# Minibinder design against a Hirschia STAS protein

The target is the sulfate transporter/antisigma-factor antagonist STAS from Hirschia.

Target sequence: MVEELATPQLEKIIQLESRLTGRAVDSLHLFLLEKSGTDDPILIDASEVTLIDTTAIQVLLSAEKECISREKQFQNNNMSSDFIGAMTTLGLANVVDRWRDGNV

Starting binder: PSNLSDEEIDELADEALAELIKQNVILGPEIAEETLEGLAEEYGSEEIGRALLERIFAKYEAWRAEQAA

The two are predicted to dock like this:
């Protein structure tokens, strides 16, 4: 049996770098732009993030909006305490709750 | 409450900056509209949310300049 569809999608978890700044954010942005033209789900793992640039939050929110409009799965339910703390300080506790529940 | 004085907004911005520094957060030149909406809901109005956000950015840039010296 050929499992081509399942295998490529399972290998697409996007592990955010611990220092999510500068070039790391640029790379994330470009990767998500490439995914925007596909049916692939956007699956984010932010468990290792310790240094965050707010531009990364902007990029992730834009990706979520795109997924909603395309009826694609967006998931960011594995966030570090540093990531959650930063978002909460910036008034995004409702987004944290939404992402923690695994829904868009 | 929903109407905060300029002094209260300044104090909230000081507290937010202290937390962002403790959290090792970098404020980029642009921030998501959802942040303004979240602060507006938390503090009672878009006017207060925008004022708070602007004050945080101003204080952040001043803090960054201090680190470079």

All structures and binding effects described here are computed, not measured.

## The two helices and their connecting loop

The first candidate makes the replacements E19Y/G38L in the starting binder, which serves as the reference. E19 in helix 1 rests against target T89, and G38 in helix 2 grazes target G91. The pair is predicted to diminish binding sharply and is dropped. The binder can no longer be placed reliably, so crowding by either larger side chain is only a guess.

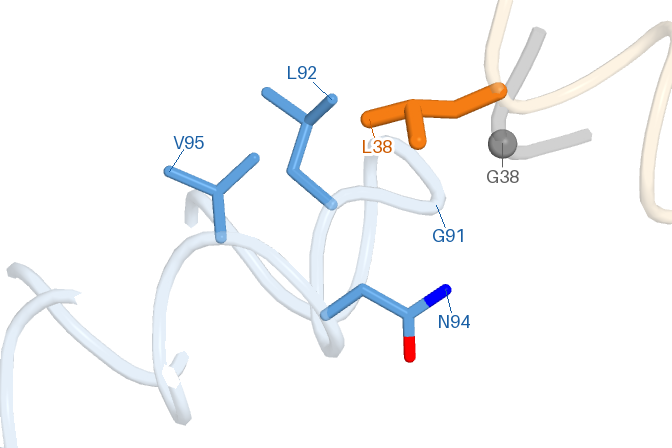
G38L near target G91, L92, N94 and V95, with the old side chain gray, the new one orange and target residues blue. Here and below, any dashes link polar atoms that lie close in one sampled model; the description keeps to bonds found in a majority of the models.

L27K/E30D alters loop residue L27, which brushes target T54 and L90, and helix 2 residue E30, which brushes target T54 and Q58. Predicted binding diminishes. D30 gains backbone hydrogen bonds with target T54 and T55, while K27 loses touch with target L90. Removing a hydrophobic side chain may cost more than those bonds return, though neither replacement is isolated.

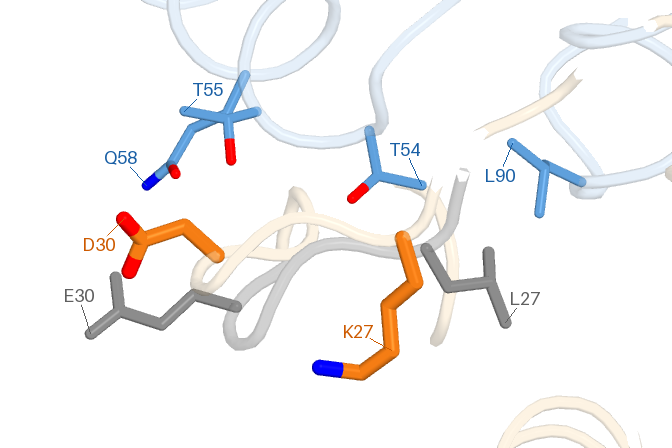
L27K/E30D with target T54, T55, Q58 and L90.

E34G removes a helix 2 side chain that lies against target L61 and forms a salt bridge with target K65. This is predicted to diminish binding. Both contacts vanish, leaving a faint touch on target L92. Neighbouring binder residues gain contacts, but probably too little to offset the lost side chain and glycine's tendency to loosen a helix.

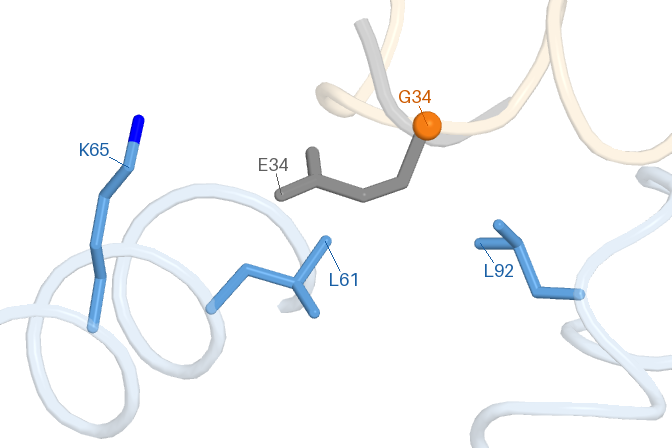
E34G with target L61, K65 and L92.

L27R puts arginine in place of the loop leucine that skims target T54 and L90. The candidate is predicted to diminish binding greatly. No dependable bound arrangement emerges, and a long, charged side chain may be hard to accommodate beside the target's leucine.

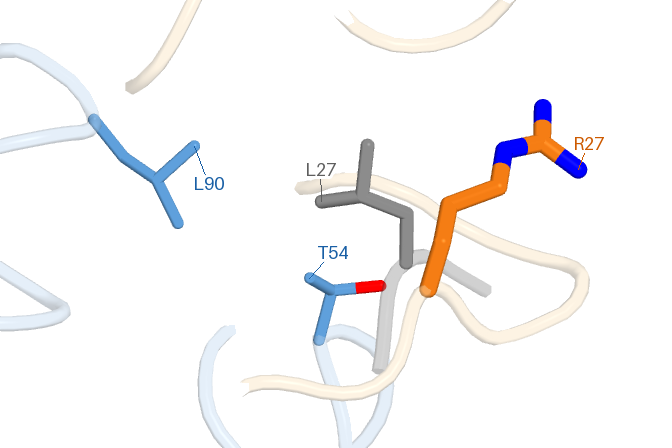
L27R with target T54 and L90.

E34P/G38Q changes two helix 2 residues: E34, which meets target L61 and K65, and G38, at the edge of target G91. Together they are predicted to diminish binding, so the starting design remains the reference. P34 still reaches target L61 but cannot form the salt bridge, and Q38 makes only glancing contacts. Binder T35 also loses its packing with target L90, perhaps because proline distorts the helix.

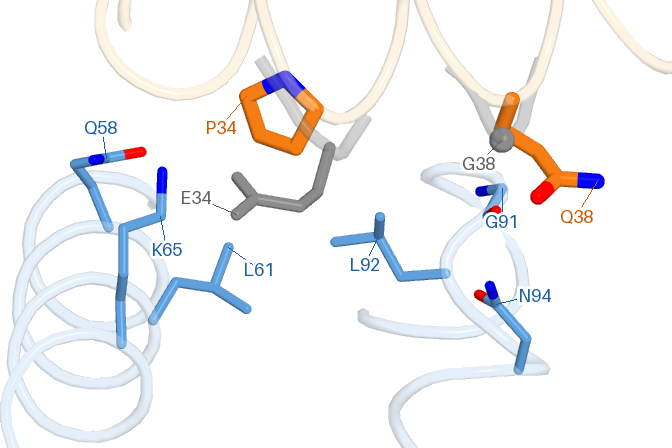
E34P/G38Q with target Q58, L61, K65, G91, L92 and N94.

## Helix ends and the binder's tail

In Q23W/E42R, the outgoing Q23 of helix 1 lies against target G85 and hydrogen-bonds to its backbone and to target T89. E42 of helix 2 only grazes target G91. The pair is predicted to boost binding and becomes the reference. W23 gives up the hydrogen bonds to spread across target S81, D82 and G85, while R42 lightly touches target T88, G91 and A93. Binder N24 gains a hydrogen bond to the target's T50 backbone. A broad ring plausibly suits the flat surface left by the target's glycine, but the two replacements share the credit.

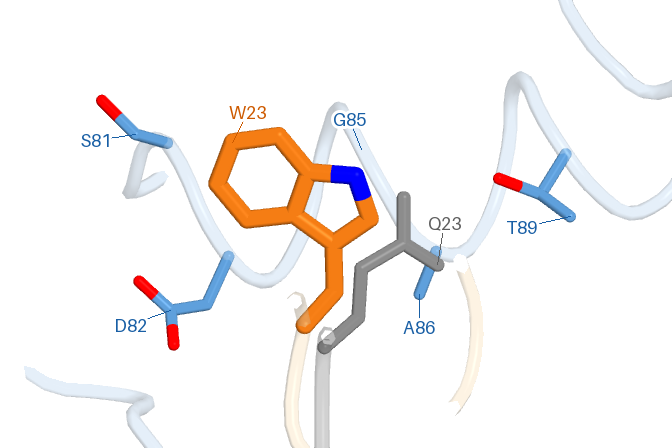
Q23W with target S81, D82, G85, A86 and T89.

A69Q changes the binder's last residue, which has no lasting contact with the target. A boost in binding is predicted, and the replacement is carried forward. Q69 stays clear of the target too, so the contacts do not explain the gain.

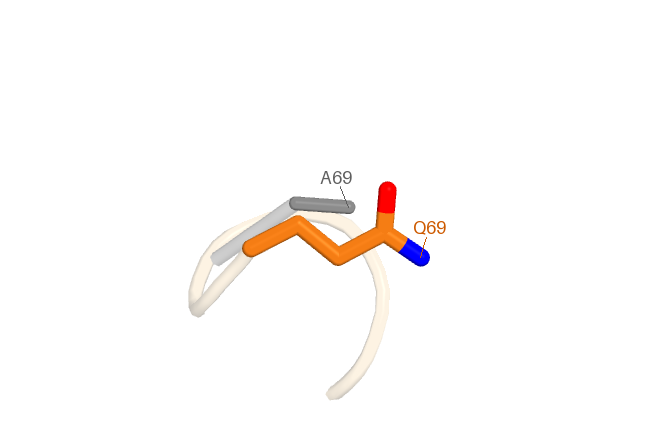
A69Q, with no target residue near enough to draw.

## The binder's loop

I26F/L27F places two aromatic rings in the loop. I26 nestles against target T21, L51 and D53 and pairs its backbone with target I52 and T54, while L27 skims target T54 and L90. Binding is predicted to diminish steeply. F26 keeps the backbone pairing but loses target T21 and L51, and F27 presses more firmly on target T54 and L90. A rigid ring may fit position 26 less well than a branched chain, although F27 could also contribute.

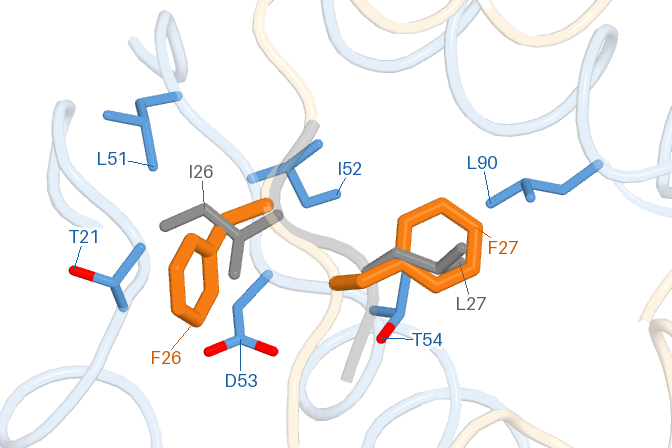
I26F/L27F with target T21, L51, I52, D53, T54 and L90.

I26K/G28H replaces the same isoleucine along with G28, whose backbone hydrogen-bonds to target T54. This candidate is predicted to diminish binding. K26 keeps the backbone pairing and its contacts with target L51 and D53, but loses T21. H28 adds a hydrogen bond to target D53 and contact with T55. Elsewhere, binder E34 loses its salt bridge, suggesting that the new side chains shift helix 2.

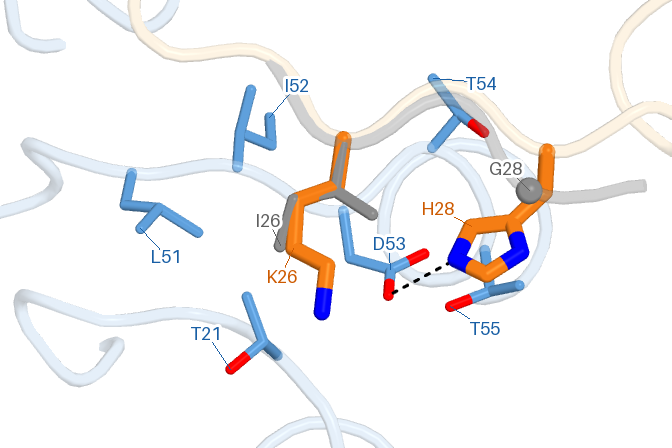
I26K/G28H with target T21, L51, I52, D53, T54 and T55.

L27V shortens the leucine that lightly touches target T54 and L90. The prediction is diminished binding, and the reference again stands. V27 sits against target T54 but no longer reaches L90. That lost reach may matter, yet phenylalanine retains it in a candidate that fares poorly, so it may not be sufficient.

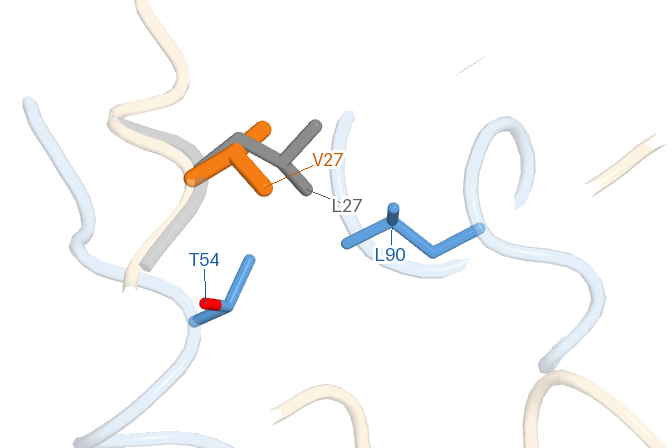
L27V with target T54 and L90.

## The face of helix 2

E30L/E34D replaces two glutamates: E30, which brushes target T54 and Q58, and E34, which meets target L61 and K65. The pair is predicted to diminish binding markedly. L30 only grazes target Q58, while D34 keeps both the packing and the salt bridge. These small contact changes do not account for so large a loss.

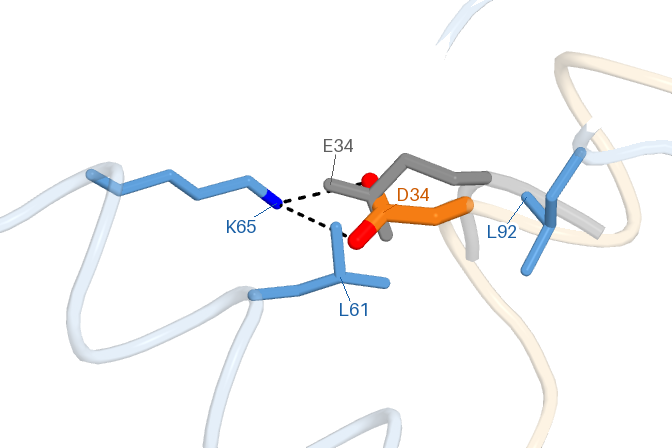
E34D with target L61, K65 and L92.

E33D shortens a helix 2 side chain with no persistent target contact. It is predicted to boost binding and joins the reference. D33 also stays off the target, but binder E30 and the backbone of binder I26 gain hydrogen bonds to target T54. E30 moves close to the like-charged target D53, while binder I26 and L39 lose target T21 and G91, respectively. The benefit is probably indirect, through a reseating of the loop and helix.

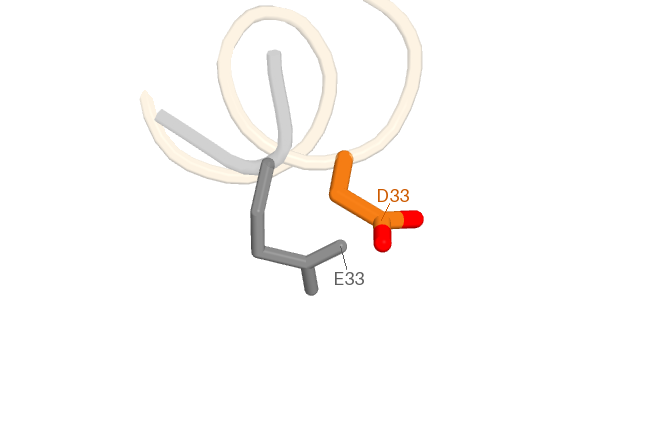
E33D, with no target residue near enough to draw.

I31S swaps an isoleucine, now lodged against target T54 and I57, for a small polar residue. Predicted binding diminishes sharply. S31 merely grazes target Q58, binder W23 loses contact with target A86, and binder I26 loses a backbone hydrogen bond to target T54. The isoleucine likely fills a hydrophobic space and steadies the adjoining loop.

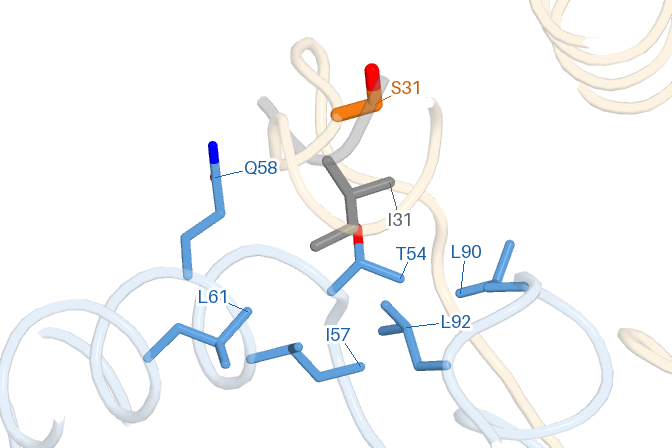
I31S with target T54, I57, Q58, L61, L90 and L92.

E19A/T35D involves E19, resting on target T89, and T35, which lies against target L90 and hydrogen-bonds to its backbone. The candidate is predicted to diminish binding by a wide margin. A19 still meets target T89, but D35 loses the hydrogen bond and only brushes target L90 and L92. Aspartate is the likelier cause, since it puts a charge beside leucines and normally cannot donate a hydrogen bond, but its effect is not isolated.

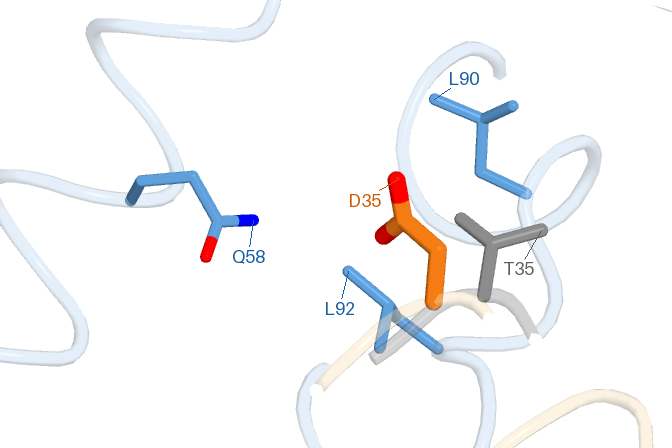
T35D with target Q58, L90 and L92.

T35V exchanges the hydroxyl of that threonine, which bonds to the target's L90 backbone, for a methyl group. It is predicted to diminish binding and is not kept. V35 preserves the packing with target L90 but lacks the hydrogen bond. Because the two side chains are so similar in shape, this points to the hydroxyl as useful in itself.

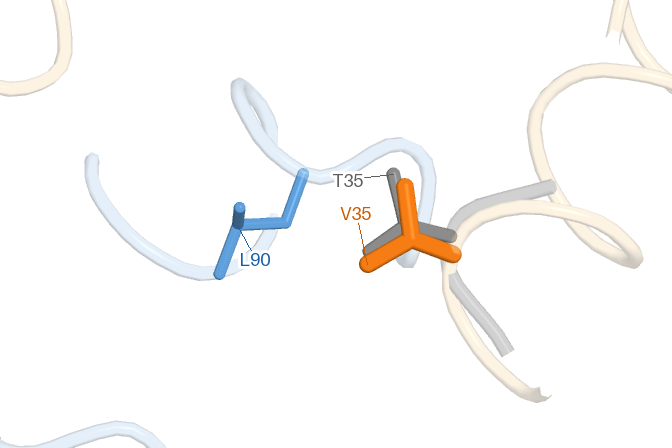
T35V with target L90.

## Contacts across both helices

W23S/I26F replaces W23, which covers target S81, D82, G85 and A86, and I26, which lies against target L51 and D53 while pairing with the target's backbone. The combination is predicted to diminish binding heavily. S23 reaches only target A86, F26 again loses target L51, and binder E30 lets go of target T54. Lost hydrophobic coverage at both positions is a plausible cause.

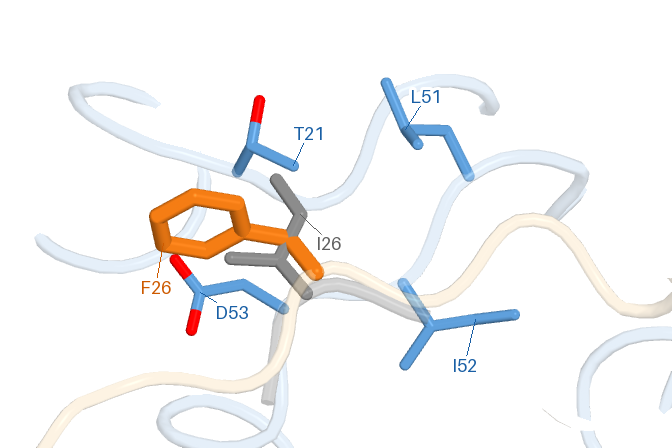
I26F with target T21, L51, I52 and D53.

L20F/R42Y changes L20 of helix 1, seated against target T89 and L90, and R42, which now hydrogen-bonds to the target's T88 backbone. Here binding is predicted to diminish greatly. F20 keeps the same partners, whereas Y42 makes no sustained target contact. The lost hydrogen bond, crowding by the ring at position 20, or both could be responsible.

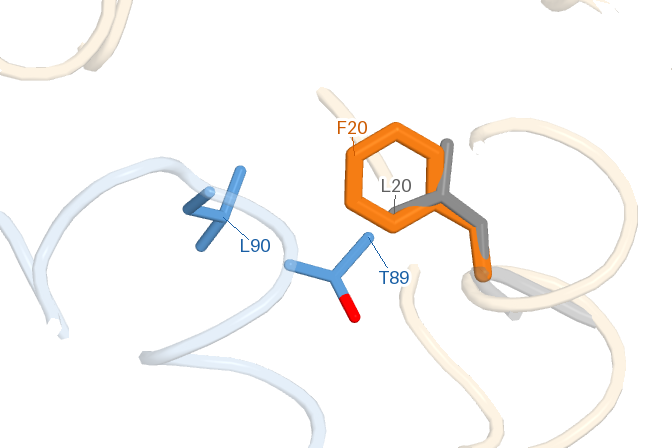
L20F with target T89 and L90.

E34G returns in the current reference, where E34 rests on target L61 without the salt bridge. The replacement is predicted to diminish binding and is discarded. G34 only skims target L92. The cost of glycine therefore seems to extend beyond the salt bridge to packing or helix stability.

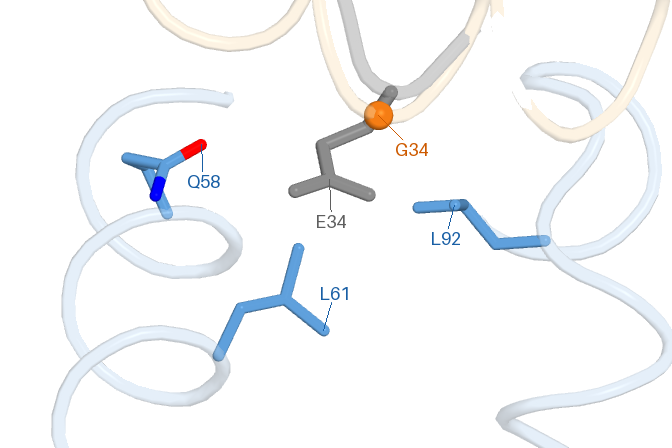
E34G with target Q58, L61 and L92.

## The interface as a whole

The best design carries Q23W/E33D/E42R/A69Q. It is predicted to bind far better than the start, and its interface is modelled with confidence.

Final binder: PSNLSDEEIDELADEALAELIKWNVILGPEIADETLEGLAERYGSEEIGRALLERIFAKYEAWRAEQAQ

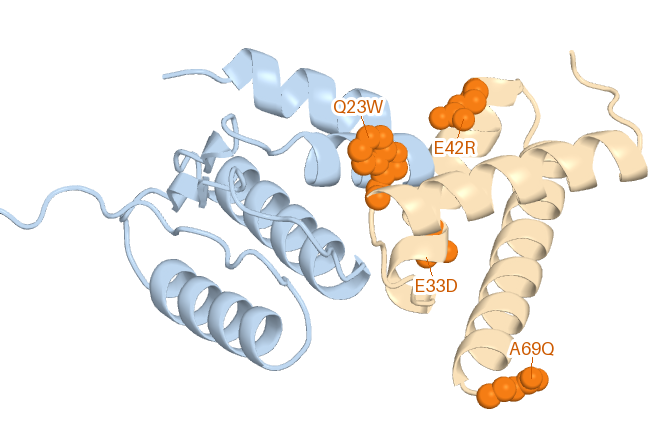
The final complex, with the target pale blue, the binder pale orange and the side chains that differ from the start as orange spheres.

The predictions favor a binder loop that pairs its backbone with target I52 and T54, with isoleucine at position 26 against target L51 and D53. Leucine at 27 and glycine at 28 fare better than any candidate that replaces them. Helix 1 is best served by leucine at 20 against target T89 and L90, and by a broad aromatic side chain at 23 over target S81, D82, G85 and A86.

On helix 2, the predictions favor a branched hydrophobic residue at 31 against target T54 and I57, and threonine at 35 for both packing and a hydrogen bond with target L90. Glutamates at 30 and 34 meet target T54 and L61, respectively, and arginine at 42 reaches the target's T88 backbone. The preferences at 20, 23, 26, 28, 30 and 42 rest on paired replacements and are less certain. D33 and Q69 help in the predictions without touching the target.

The replacements to avoid are a positive charge at 27, a small polar residue at 31, glycine at 34 and loss of the hydroxyl at 35. Phenylalanine at 26 and proline at 34 are also suspect.